Interviewer: What part of the target does the binder cover?

Designer: Parts of two helices and the loops that follow them, a patch mixing charged, polar and hydrophobic side chains. The target is an RbsD/FucU family protein from Shinella oryzae, and the binder is a nanobody. All structures and binding effects here are computed estimates, untested by experiment.

Interviewer: The target sequence is: MLIGIDPILTADLLHALKSMGHNDTIVIADRNFPASSLARRYLPLSGVDAPRVARAILSVMPLDEGPSPASAMTTAAADGRNAVTKELEQVVGQPLSLLTPPDFYAEATKAYMIVQSGEPRFYGNLILRKGVLPPQ

The starting nanobody is: EVQLVESGGGLVQAGGSLRLSCAASGSTSDSLSWRWYRQAPGKQRELVASINFVDNTYYVDSVKGRFTISRDNAENTLYLQMNSLKPEDTAVYYCWDIDTEDPDIEYWGQGTQVTVSS

The predicted pose of the binder on its target:
Amino acid sequence: MLIGIDPILTADLLHALKSMGHNDTIVIADRNFPASSLARRYLPLSGVDAPRVARAILSVMPLDEGPSPASAMTTAAADGRNAVTKELEQVVGQPLSLLTPPDFYAEATKAYMIVQSGEPRFYGNLILRKGVLPPQ
Amino acid sequence: EVQLVESGGGLVQAGGSLRLSCAASGSTSDSLSWRWYRQAPGKQRELVASINFVDNTYYVDSVKGRFTISRDNAENTLYLQMNSLKPEDTAVYYCWDIDTEDPDIEYWGQGTQVTVSS
């Protein structure tokens, strides 16, 4: 256990987040997502839902300041969002780019890691792009 | 239930500054983002700035470098420091939050008018 570090940030997840460079991405996927087959690096976290994983990651990882640093999977709803999409947007704190499932899968294959959460809701998938820490 | 009350609006000349405050009462979501929106006459309400649970901030391009969002968790207050104000910043400014348990439930303040004269 580490002081000031969210307990769901495992040693493997912390290692991945520290190893990622500027513009590398990480995917947080729902339980049905084909994470193991698409991932360059696969990490299961089945005990937590996707918004909870997103909060943990964002407590330590800066988001990119360029356009569209966070993307979600489009749903069948009129605005392309459902309850989990809205929760993910609130955790991220800015509008999410919506990707169709094929486009999301294509971006997921480029990600540094895919974290498969226990999220039971459909379309509960998020891509985050790592930013930089400014000079101090 | 959350109540949000904005204050600090007014009339200011172009190039001037204002500081808006939003006082929250009731249970607020300190784990999610707080936001400032604005609505100019005849336009749709638009996002201006947000601050998330770890104080990461987001600004729309038209206000970057001029506006600063901040919060004081001890006083349950959200701030918007607005510098180098322009006539196009004229709008009613609203703070916004969501329910801690249901993100489909949104809370809006009544708004505070900001008018920037040329």

Numbering runs sequentially along each chain, with no antibody scheme. Each trial changes the reference, the best design so far. What about N52Y+Y58F, in the binder's CDR2?

Designer: Predicted affinity falls sharply. In the reference, N52 grazes target V91, V92 and G93, while Y58 rests on target Q94 and P95. The variant has no reliable pose, so the extra bulk at 52 and the missing hydroxyl at 58 both remain suspects.

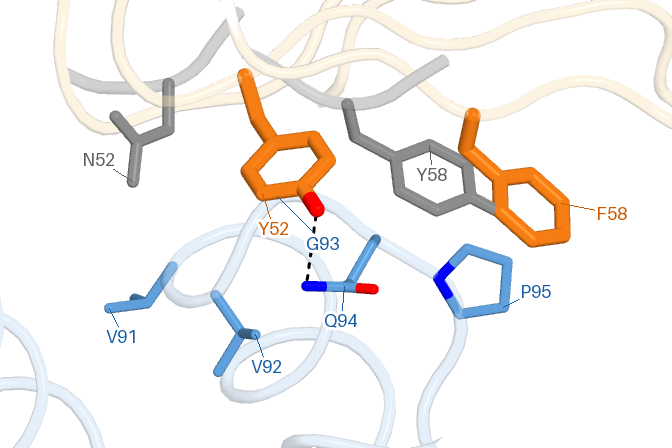
N52Y+Y58F near target V91 to P95, with old side chains gray, new ones orange and target residues blue. Only one of the repeated predictions is pictured each time, with dashes for its possible hydrogen bonds; only those that persist from model to model count as bonds in the text.

Interviewer: And V54S, in the same loop?

Designer: It is expected to hurt. V54 lies against target S59, and serine may offer too little nonpolar surface there, though the variant's placement is too uncertain to tell.

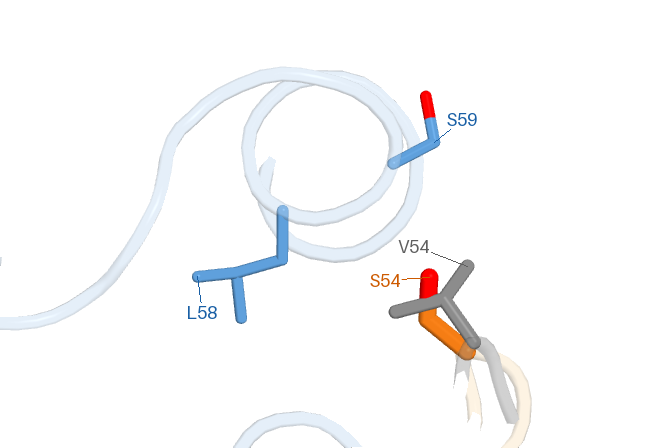
V54S beside target L58 and S59.

Interviewer: What does S33N do in CDR1?

Designer: The calculation disfavors it. S33 only brushes target Q90 and G93. Perhaps a larger side chain fits poorly, but no dependable pose shows this.

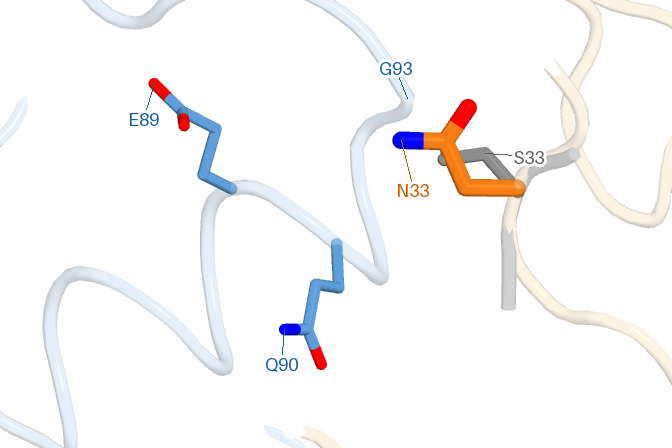
S33N with target E89, Q90 and G93.

Interviewer: How about S31E, also in CDR1?

Designer: Predicted affinity is essentially unchanged, so serine stays. S31 hydrogen-bonds to target R55, including through its own backbone. Glutamate instead lies against that arginine and forms a salt bridge, apparently an even trade.

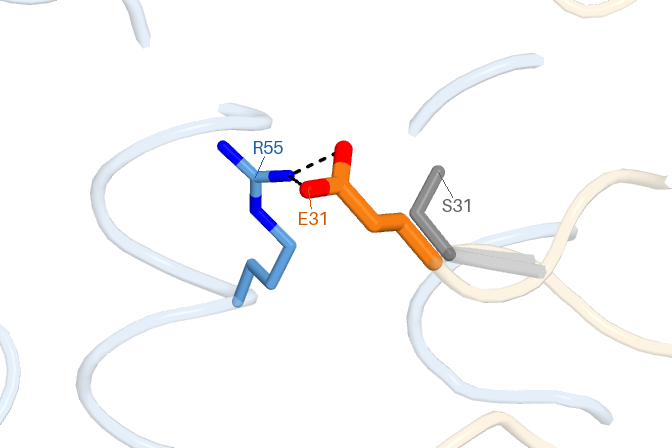
S31E beside target R55.

Interviewer: What happens with W96T in CDR3?

Designer: It is predicted to be tolerated, with no gain, and is not kept. W96 leans on target Q90, whereas threonine makes no lasting contact. That suggests the large ring contributes little.

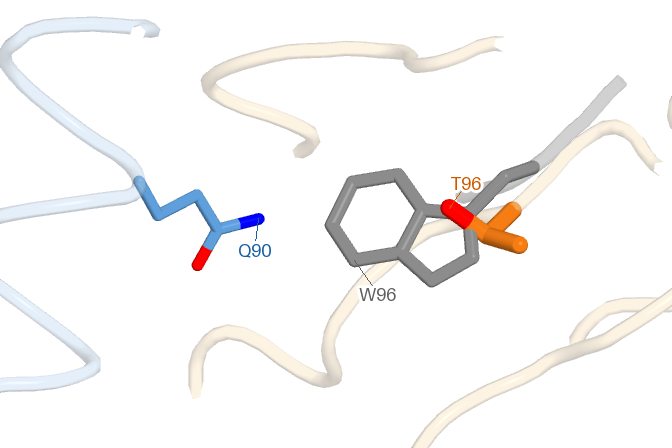
W96T near target Q90.

Interviewer: And P103V, further along CDR3?

Designer: This is expected to be a much stronger binder, and it becomes the reference. Proline touches target E87 alone, while valine covers A83, K86 and E87 along the helix. Its branched side chain probably suits alanine and the hydrocarbon stems of those charged residues, and removing proline may free the loop. Elsewhere, binder N52 settles against target V92, and binder F53 against V91.

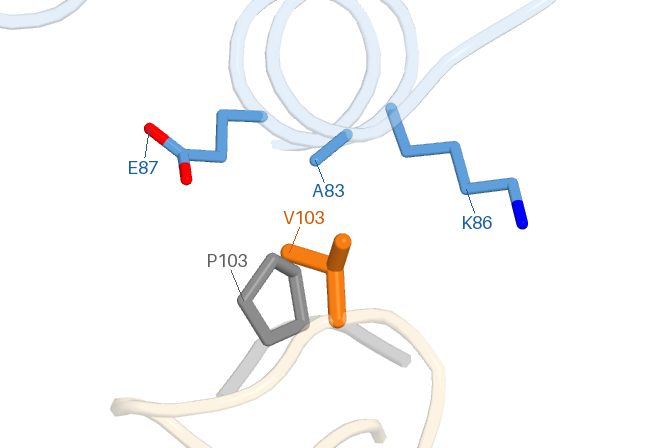
P103V with target A83, K86 and E87.

Interviewer: What about R35P, at the end of CDR1?

Designer: Predicted affinity falls. In the current reference, R35 forms a salt bridge with target E89, and proline makes no consistent contact. Binder L32 gains contact with target R55, but that seems not to offset the lost charge pair. Proline may also strain the backbone.

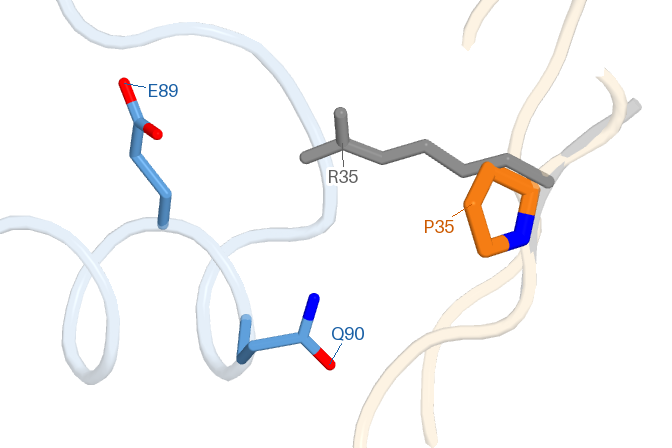
R35P near target E89 and Q90.

Interviewer: How does S33Q+S50N+Y58R fare, across CDR1 and CDR2?

Designer: It is predicted to be very damaging. S33 now hydrogen-bonds to target Q90's backbone and side chain; glutamine bonds to the backbone of Q90 and V91 and touches G93. N50 loses serine's hydrogen bond to the target G93 backbone. R58 scarcely reaches target Q94, where tyrosine covers both Q94 and P95.

The binder also gains contacts with target R55 and S59, but loses the R35 salt bridge, L32's contact with target Q90 and framework L47's contact with target P95. It seems to shift, and no single change can be blamed.

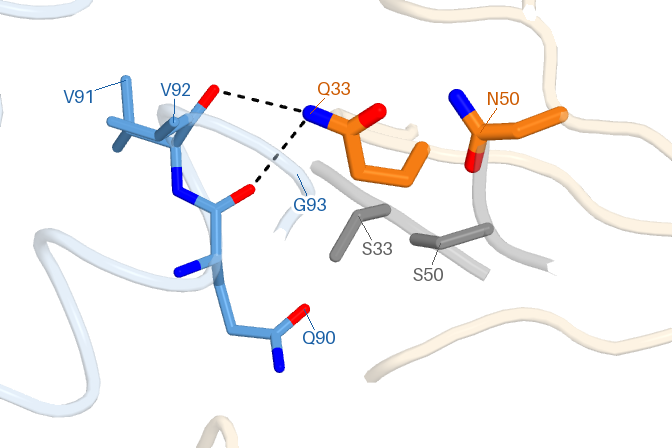
S33Q and S50N with target Q90, V91, V92 and G93.

Interviewer: And S33E+S50Y+N52G?

Designer: The calculation strongly disfavors it. In the reference, all three positions hydrogen-bond to the target backbone: S33 at Q90, S50 at G93, and N52 at V91 and V92. Enlarging both serines and removing the amide could disrupt that network, but the variant cannot be placed with confidence.

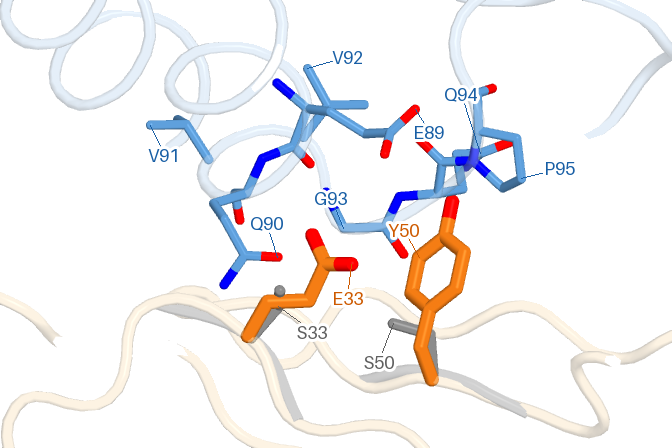
S33E and S50Y, laid onto the reference's pose, with target E89 to P95.

Interviewer: What comes of I98V+E101D in CDR3?

Designer: The pair is predicted to be advantageous, and both changes enter the reference. Valine sits against target Q90 just as isoleucine does, and neither acid at 101 holds a steady contact. The contacts don't explain the gain or assign it to either change.

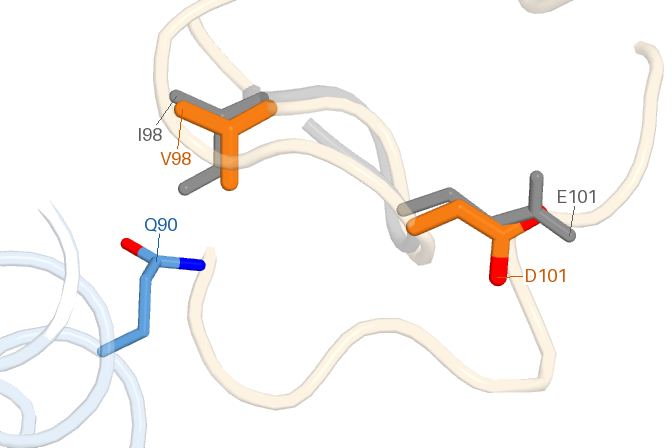
I98V+E101D with target Q90.

Interviewer: What does D104Y do in that loop?

Designer: It is expected to hurt badly. D104 forms a salt bridge with target K86. Tyrosine touches the lysine but offers no negative charge, and binder V103 loses its own contact with K86. The charge pair likely anchors this stretch of loop.

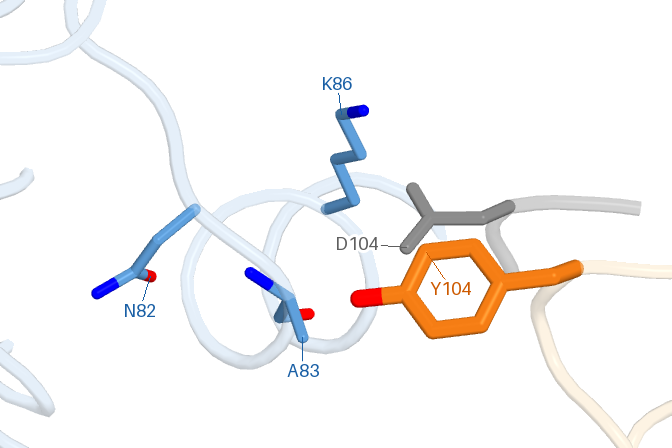
D104Y near target N82, A83 and K86.

Interviewer: And N52D, back in CDR2?

Designer: Predicted affinity drops steeply. N52 hydrogen-bonds to the backbone of target V91 and V92, near the helix end, where carbonyl oxygens are typically exposed. Aspartate is about the same size, but is negative and lacks the amide's hydrogen-bond donor. That is a plausible cause, though there is no trustworthy pose to check.

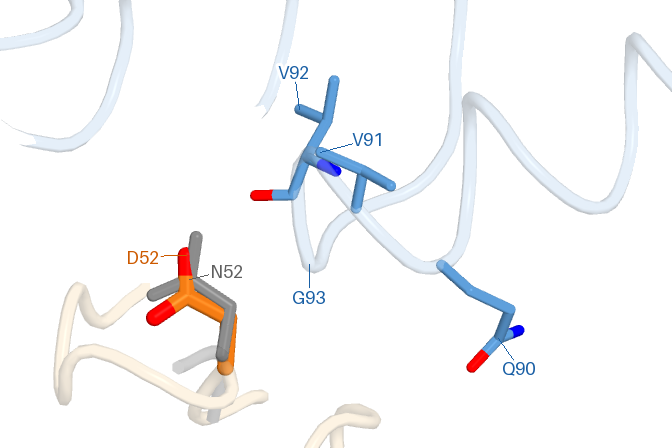
N52D with target Q90, V91, V92 and G93.

Interviewer: How about L32D+W34M+N56R, spanning CDR1 and CDR2?

Designer: This is expected to be a stronger binder, and all three changes carry forward. D32 keeps leucine's contacts with target Q90 and V91 and adds a salt bridge to R55. Position 34 has no stable target contact either way.

N56 hardly reaches target L63, whereas the longer arginine lies along it, forms a salt bridge with E65, and hydrogen-bonds to Q94 and the D64 backbone. Binder F53 also gains contact with target S59. Complementary charges are a reasonable explanation, but no change is tested alone.

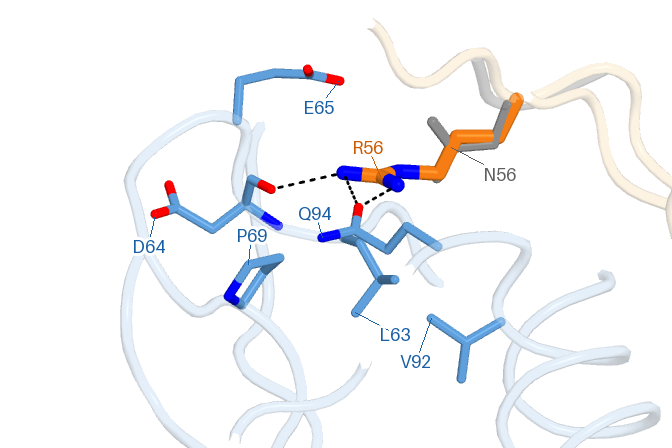
N56R with target L63, D64, E65, P69, V92 and Q94.

Interviewer: What about S50Y+Y58Q+V103P, in CDR2 and CDR3?

Designer: A far weaker binder is expected. The changes remove the serine that bonds to target G93, the ring over Q94 and P95, and the valine on A83, K86 and E87. Restoring proline undoes an earlier predicted gain, but without a credible pose, each change's share is unknown.

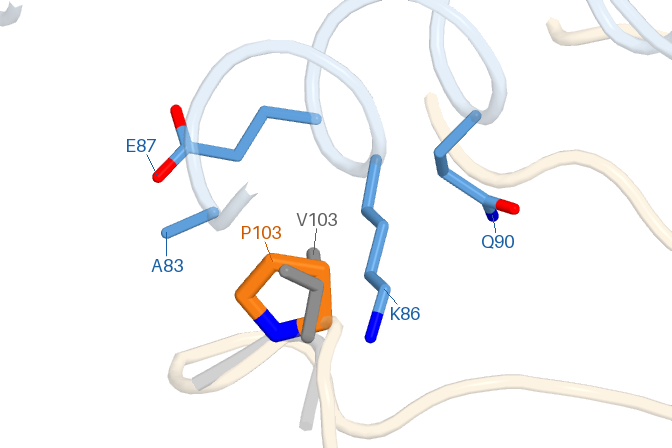
V103P near target A83, K86, E87 and Q90.

Interviewer: And S33T+D104Y, in CDR1 and CDR3?

Designer: It is heavily disfavored by the calculation. S33 nestles against target Q90, hydrogen-bonding to its backbone and side chain, while threonine keeps only the bond to that backbone. Y104 spreads over target K86, E87 and Q90 but forfeits the salt bridge. Binder D32 loses contact with target Q90 and V91, and binder R35 loses E89. D104Y alone is already predicted to be very damaging, so threonine's part is unclear.

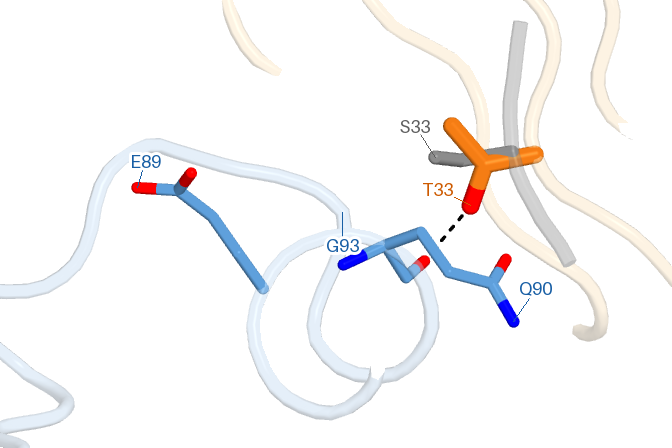
S33T with target E89, Q90 and G93.

Interviewer: Which design comes out best overall?

Designer: The one carrying L32D+W34M+N56R+I98V+E101D+P103V. It is expected to be a much stronger binder than the start, and its interface is modeled with confidence.

Its sequence is: EVQLVESGGGLVQAGGSLRLSCAASGSTSDSDSMRWYRQAPGKQRELVASINFVDRTYYVDSVKGRFTISRDNAENTLYLQMNSLKPEDTAVYYCWDVDTDDVDIEYWGQGTQVTVSS

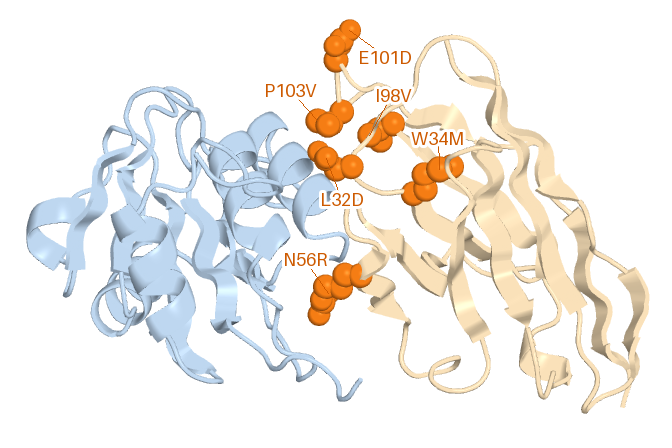
The final complex, with the target pale blue, the binder pale orange and side chains that differ from the start as orange spheres.

Interviewer: So what does this target want from a binder?

Designer: The predictions favor compact polar side chains along the target backbone from Q90 to G93: binder S33, S50 and N52. Around them, they favor opposite charges, with binder D104 facing target K86 and R35 facing E89. Binder D32 against target R55 and R56 against E65 fit that pattern, though they are supported only as part of a combination.

For packing, they favor valine at 103 on the target helix, and the best design retains F53 on target R55, L58, S59 and V91, and Y58 on Q94 and P95. Binder positions 31 and 96 appear more forgiving.

They argue against proline at 35 or 103, tyrosine at 104, aspartate at 52 and serine at 54. Every variant with a larger side chain at 33 or 50 is also disfavored, although most carry other changes too.